Target, a HicB family antitoxin from a type II toxin-antitoxin system of Hyphomicrobiales: MMTRMHCDGHDAIIEFDERANVFHGETIDLRDVITFQASSASDLRQAFAESLEDYFAFCAKLAESAD

Starting binder, a nanobody: QVQLVESGGGLVQAGGSLRLSCAVSGRTSSIYAAGWFRQAPGKEREFVATIIWIDGSTLYADSVKGRFTISRDTAKNMVFLQMNSLKIEDTALYYCAVNAGFKPPDPSEPYLYYYWGQGTQVTVSS

Computed backbone of the complex, before any changes:
């Protein structure tokens, strides 16, 4: 069973990785796949927000270089 | 946000071994991949090895395959590079780097890594 999560205008699918004993998330609405993980379900939304922040900071850095 | 500290560099004779360590601190929930890159004097930074954080799969530069092994400890947030059968050509400043937030199209490309350490020097003598 896949769980969905929404954060800051983006949607992700959540799965529990039994081998690593963590929740793992991946976005489904962007060209690049944003990824995040947390050891508890309660930490997942913060992890999602942190990965979005890292991704968009990276994109801004590339935009500076491309001009 | 994410800070990286390399250690374990030094002077070693050709044919010898070294183990590099990288301590990753700060926000680690977004790490997708961690890698090692190196830069020799007068050359551009080149890919050495990368490891996907969650599943442990690895990719190596052809020049180091069979001699170097990347590993990580997700509980301690550490990345390692075991370097065996060292050659004079391996002399370089070795950098730990982290890609965070997304799956990169090519984890061997340095520009896809946002967070970098300051480097640890490896010098291989004859």
């Amino acid at each position: 069973m896949m769980t969905r999560m929404h954060c800051d205008g983006h949607d992700a699918i959540i799965e529990f990785d039994e081998r690593a004993n963590v929740f793992h998330g991946e976005t489904i609405d962007l060209r690049d796949v944003i990824t995040f993980q947390a050891s508890s379900a309660s930490d997942l939304r913060q992890a999602f927000a942190e990965s979005l922040e890292d991704y968009f900071a990276f994109c801004a850095k590339l935009a500076e270089s491309a001009d | 946000q994410v800070q990286l500290v390399e250690s374990g560099g030094g002077l070693v004779q050709a044919g010898g071994s070294l183990r590099l360590s990288c301590a990753v601190s700060g926000r680690t929930s977004s790490i997708y991949a961690a890698g090692w890159f190196r830069q020799a004097p007068g050359k551009e930074r080149e890919f050495v090895a990368t490891i996907i954080w969650i599943d442990g799969s690895t990719l190596y530069a052809d020049s180091v395959k069979g001699r170097f092994t990347i590993s990580r400890d997700t509980a301690k947030n550490m990345v390692f590079l075991q370097m065996n059968s060292l050659k004079i050509e391996d002399t370089a400043l070795y950098y730990c780097a982290v890609n965070a937030g997304f799956k990169p199209p090519d984890p061997s490309e340095p520009y896809l890594y946002y967070y970098w350490g300051q480097g640890t020097q490896v010098t291989v003598s004859s």

The site spans a strand around target T35 and Q37 and a helical face from A47 to L62, where acidic E50, E53 and D54 lie near aromatic Y55 and F58. The binder reaches it mainly through CDR1 and CDR3. Numbering is sequential along each chain, not by an antibody scheme.

All structures and binding changes here are computed, not measured in the lab. Each mutant is made from, and compared with, the best design so far, called the incumbent.

## Mutant 1

Should I54Y, in the binder's CDR2, bind worse than the starting design?

Result: No, it is predicted to bind better, and becomes the incumbent. Both isoleucine and tyrosine pack against target H24. The flat aromatic ring may fit the histidine better.

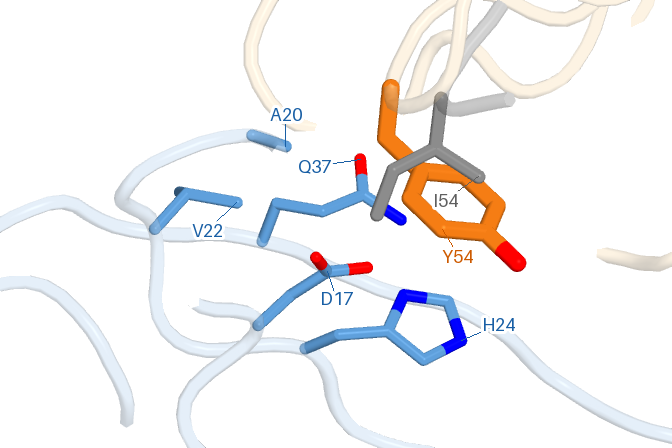
I54Y near target H24, D17 and Q37, with the old side chain gray, the new one orange and target residues blue. Only one of the repeated predictions is pictured each time, with dashes for its possible hydrogen bonds; the text counts only contacts that most of the models share.

## Mutant 2

Which way does Y32N, in CDR1, shift predicted affinity?

Result: Sharply downward. Binder Y32 rests against target T35, whereas the mutant cannot be placed reliably. Small, polar asparagine probably cannot replace the ring's packing surface.

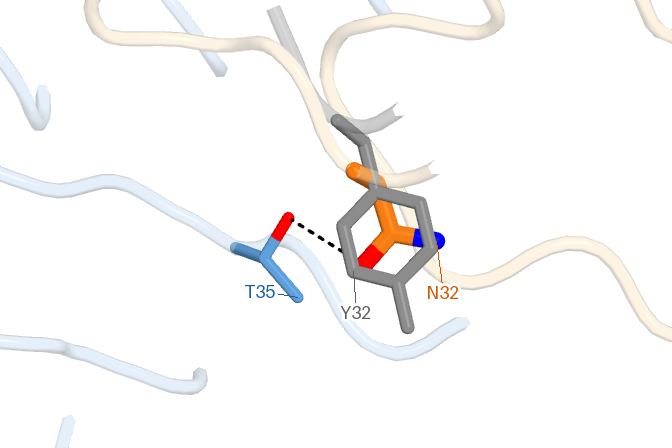
Y32N beside target T35.

## Mutant 3

Do K103R and Y114F, both in CDR3, reduce binding?

Result: Yes, predicted binding falls. Arginine keeps lysine's backbone hydrogen bond with target V33, packs against it, and adds a salt bridge to target E26. Phenylalanine keeps tyrosine's packing on target A57, F58 and K61, and binder S29 gains a hydrogen bond to target Q37. These contacts do not explain the drop.

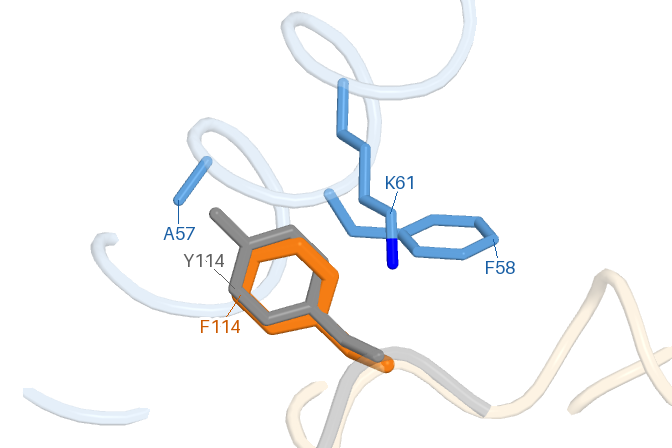
Y114F beside target A57, F58 and K61.

## Mutant 4

True or false: G101P with F102V, in CDR3, strengthens binding.

Result: False; modelled binding weakens, and the pose becomes uncertain. Binder G101 makes a backbone hydrogen bond with target T35, while F102 nestles against target I34, Y55 and F58. Proline lacks a backbone NH and valine offers less hydrophobic surface, so either could be responsible.

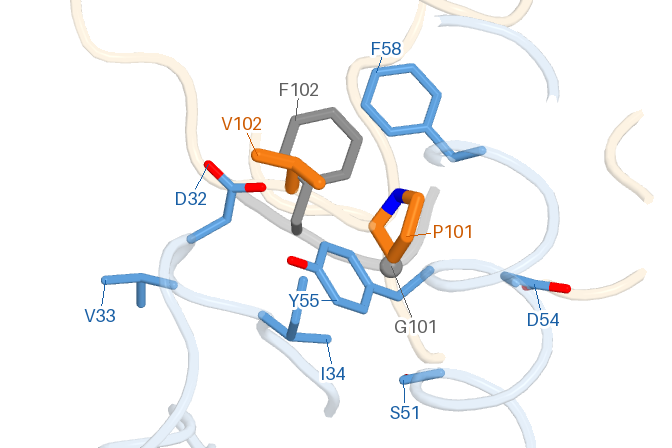
G101P and F102V near target I34, Y55 and F58.

## Mutant 5

Might S30L, in CDR1, be expected to bind more poorly?

Result: Yes, much poorer binding is expected. Binder S30 touches target S51 and hydrogen-bonds to D54. Leucine is bulkier and has no hydroxyl, which may explain why no dependable pose emerges.

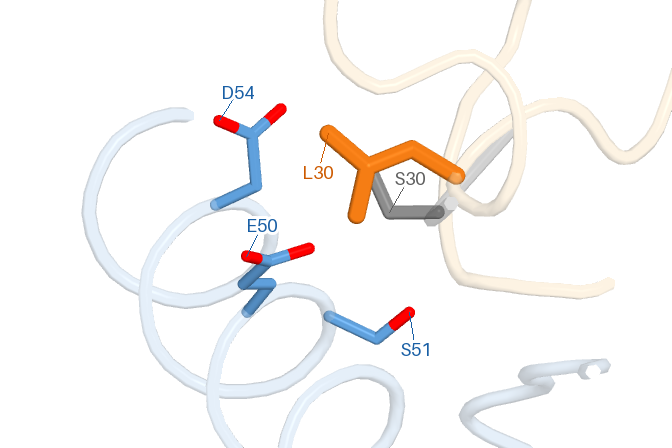
S30L near target E50, S51 and D54.

## Mutant 6

Should G101N with F102L bind worse than the incumbent?

Result: Yes, far worse in the prediction, with no settled pose. Asparagine may crowd glycine's backbone pairing with target T35, and leucine may fill the hydrophobic patch less well than phenylalanine. Their effects cannot be separated.

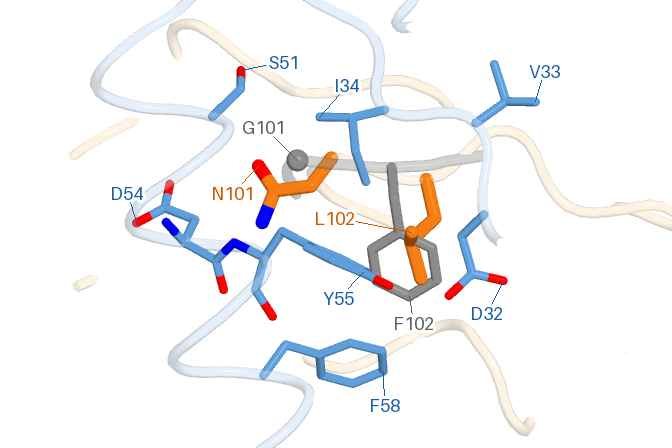
G101N and F102L near target I34, Y55 and F58.

## Mutant 7

Predict the direction in which G101D alone shifts affinity.

Result: Downward; computed affinity drops, and the binder's placement is unclear. Changing glycine is thus costly even with F102 intact. There may be little room beside target T35, and aspartate also brings negative charge near target D54.

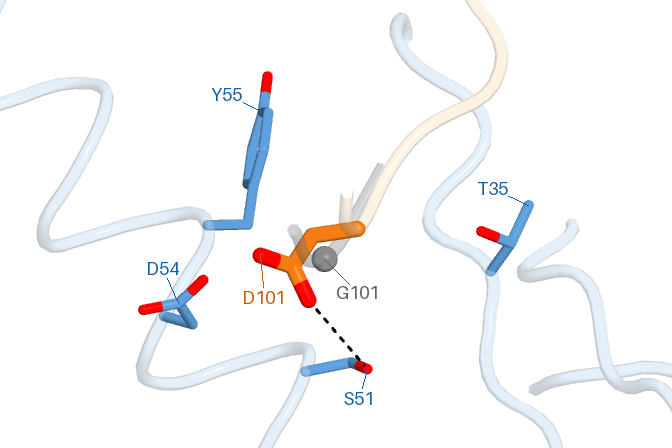
G101D near target T35, S51 and D54.

## Mutant 8

Does Y114H, in CDR3, reduce binding?

Result: Yes, it is predicted to, and no trustworthy pose remains. Tyrosine covers target A57, F58 and K61 on the helix. Histidine, smaller and more polar, probably suits that surface less well.

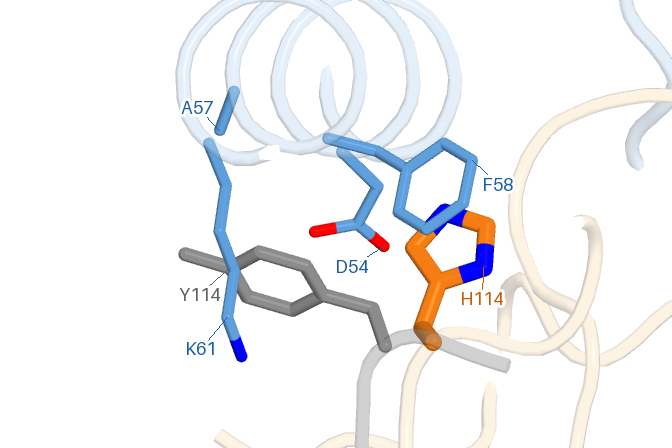
Y114H near target A57, F58 and K61.

## Mutant 9

True or false: S30R strengthens binding.

Result: False; predicted binding gets weaker. Positive charge might seem to suit target E50 and D54, yet serine's hydrogen bond to D54 gives way to an unresolved pose. As with leucine, size is a plausible obstacle.

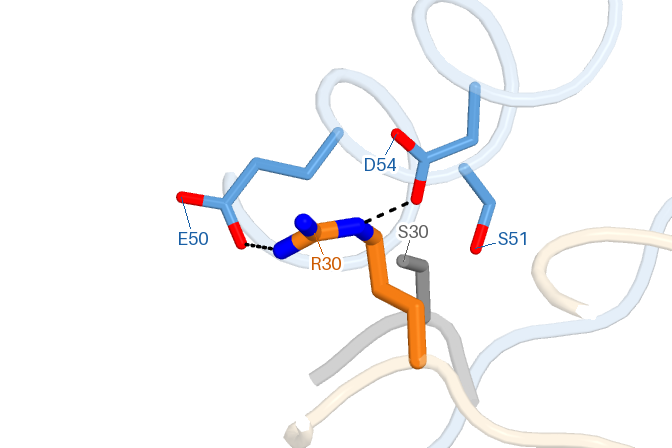
S30R near target E50, S51 and D54.

## Mutant 10

Might I31T in CDR1, with N99L in CDR3, be expected to bind more poorly?

Result: No; it is predicted to bind far better, and becomes the incumbent, retaining I54Y. Binder I31 only grazes target Q37 in the previous incumbent, whereas T31 forms a hydrogen bond to it involving the backbone. Binder T28 and S29 also gain backbone hydrogen bonds with Q37, and S30 gains packing on target D54.

CDR1 seems to seat more closely. Position 99 has no stable target contact before or after, but could shape the loops indirectly, so neither mutation can take the credit alone.

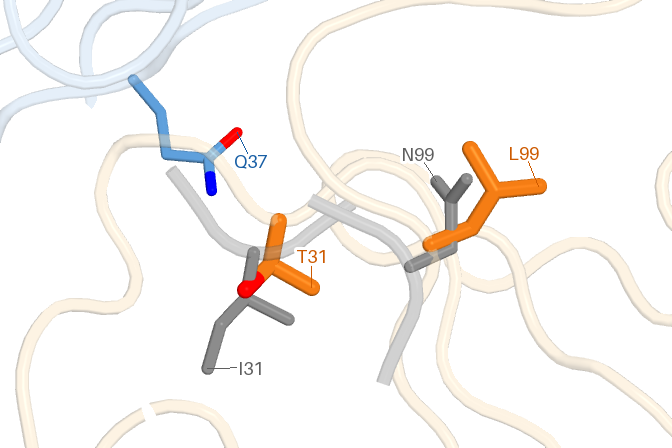
I31T and N99L, with target Q37.

## Mutant 11

Should Y114F alone bind worse than the new incumbent?

Result: No, it is predicted to bind about the same, and the incumbent stays. Both rings pack on target A57, F58 and K61, so the hydroxyl appears dispensable. This casts suspicion on K103R in mutant 3, although the background differs.

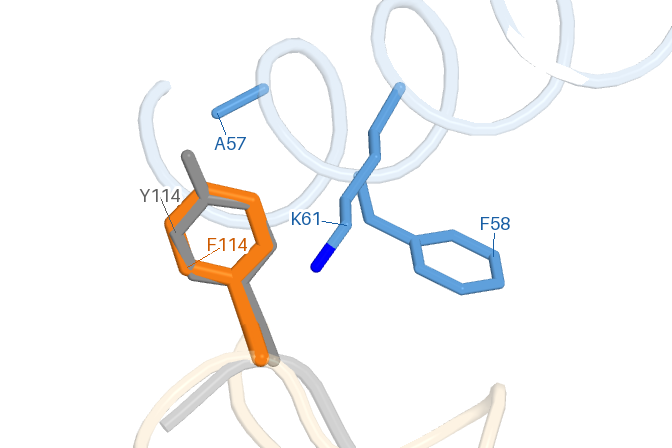
Y114F against target A57, F58 and K61.

## Mutant 12

Which way does Y114H shift affinity in this background?

Result: Downward again, by the prediction. Histidine merely brushes target F58 and gives up A57 and K61. Binder L112 gains packing on F58, apparently without compensating. A larger, more hydrophobic ring seems to be what counts.

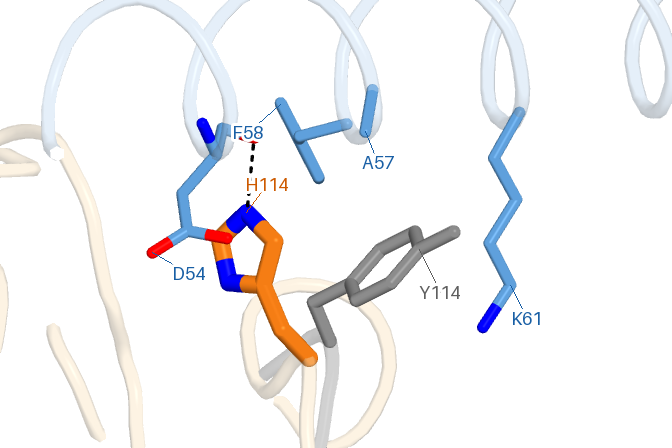
Y114H near target A57, F58 and K61.

## Mutant 13

Does S29L, in CDR1, reduce binding?

Result: Yes, predicted binding falls steeply. Serine pairs backbone to backbone with target Q37, packs on A47 and hydrogen-bonds to E50. Leucine has only a hydrogen bond to Q37. Binder T28 loses its own bond to Q37, and S30 trades packing on D54 for E50, suggesting a displaced loop.

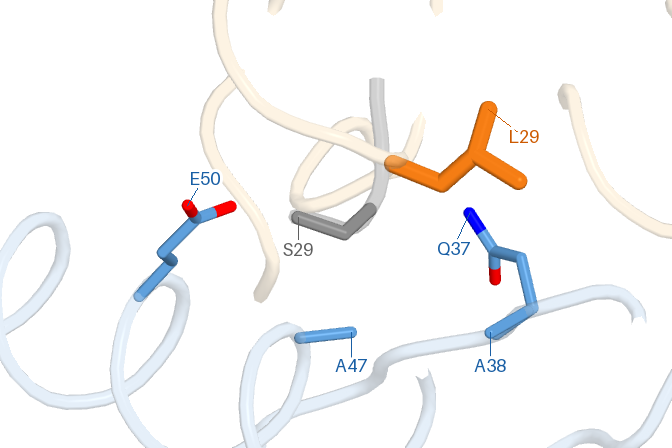
S29L near target Q37, A47 and E50.

## Mutant 14

True or false: S29E strengthens binding.

Result: False; modelled binding is much weaker. Glutamate preserves the contacts with target Q37 and A47, but replaces the hydrogen bond to E50 with a nearby like charge, which probably repels. Binder S30 again loses its packing on target D54.

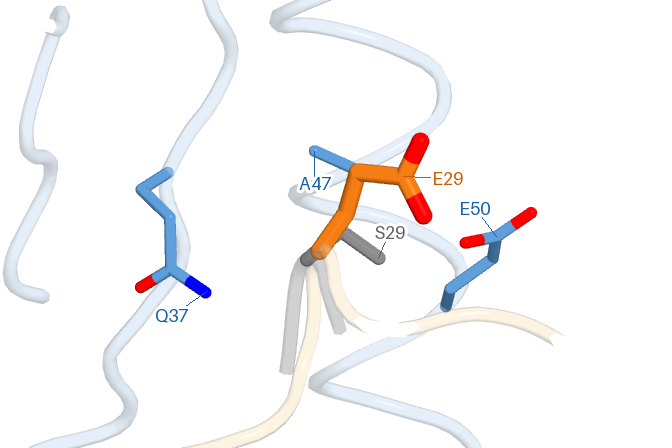
S29E near target Q37, A47 and E50.

## Mutant 15

Might S29N be expected to bind more poorly?

Result: Yes, far more poorly in the prediction, despite added contact with target Q37 and between binder K103 and target T35. Asparagine is neutral, so repulsion cannot be the common cause. All three replacements lose the hydrogen bond to target E50 and binder S30's packing on D54, suggesting that serine's small size and hydroxyl position the loop.

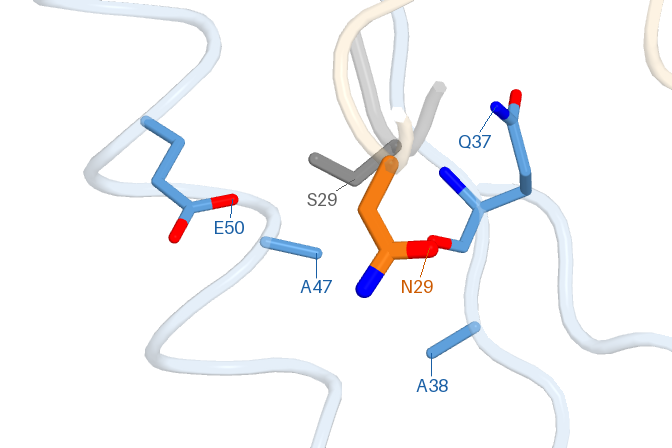
S29N near target Q37, A47 and E50.

## Mutant 16

Should G101Q bind worse than the incumbent?

Result: Yes, it is predicted to bind far worse, with no clear pose to replace glycine's pairing with target T35. Since neutral glutamine suffers as well as aspartate, tight space or a backbone shape favoring glycine is a likelier explanation than charge.

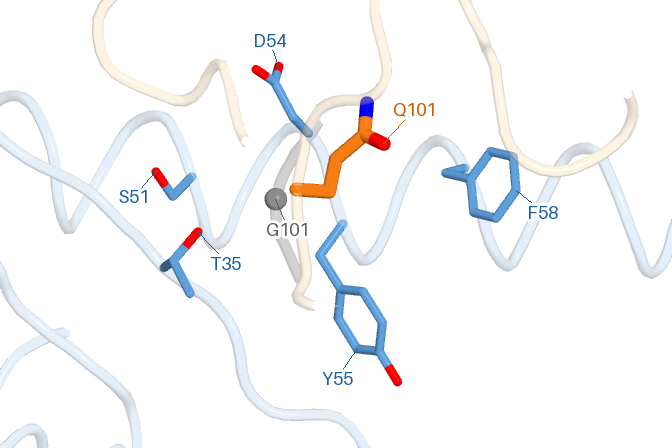
G101Q near target T35, D54 and Y55.

## Mutant 17

Predict the direction in which S30D shifts affinity.

Result: Steeply downward in the model, with the binder's position in doubt. Serine packs on target S51 and D54 and hydrogen-bonds to the latter. Aspartate is larger and would probably set one carboxylate against another.

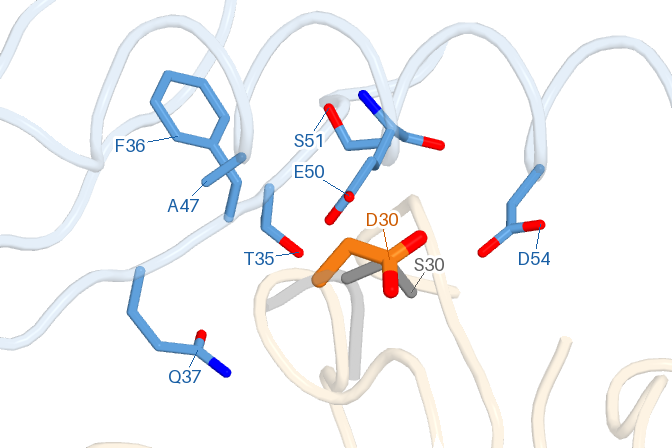
S30D near target E50, S51 and D54.

## Mutant 18

Do S30K in CDR1 and L112I in CDR3 reduce binding?

Result: Yes, predicted binding drops greatly, and no reliable pose appears. Binder L112 has only marginal contact with target F58, whereas S30 hydrogen-bonds to target D54. The other substitutions for S30 make lysine the likelier cause, but neither mutation is tested alone.

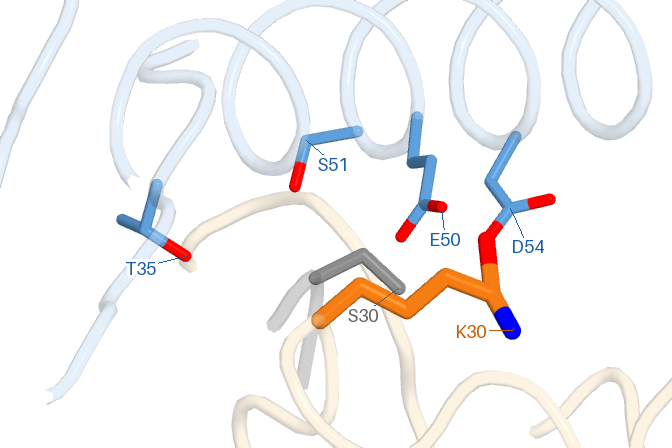
S30K near target E50, S51 and D54.

## What the target wants

The best design is mutant 10, carrying I31T, I54Y and N99L: QVQLVESGGGLVQAGGSLRLSCAVSGRTSSTYAAGWFRQAPGKEREFVATIIWYDGSTLYADSVKGRFTISRDTAKNMVFLQMNSLKIEDTALYYCAVLAGFKPPDPSEPYLYYYWGQGTQVTVSS

It is predicted to bind far better than the start, and its modelled interface is moderately confident.

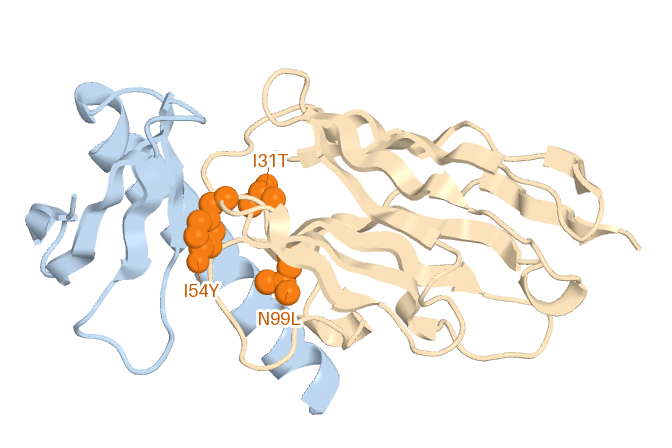
The final complex, with the target pale blue, the binder pale orange and side chains that differ from the start as orange spheres.

The predictions favor small residues where the binder lies close to the target: serines at binder 29 and 30, hydrogen-bonding to target E50 and D54, and glycine at 101, pairing with target T35. They favor T31 and L99 as a pair, with CDR1 hydrogen-bonded to target Q37.

Around these they favor aromatic packing: binder Y32 on target T35, Y54 on H24, and tyrosine or phenylalanine at 114 on A57, F58 and K61. Binder F102 covers target I34, Y55 and F58, though it is never changed alone. Binder R27 forms salt bridges with target E53 and D54, and K103 with E26, while Y111 packs on F58 and L62 and Y115 hydrogen-bonds to D54; none of these is tested singly.

The predictions argue against larger side chains at binder 29, 30 and 101, especially acidic ones at 29 and 30, and against smaller polar replacements at 32 and 114. Even positive charge at 30, beside an acidic helix, is not predicted to make up for losing serine.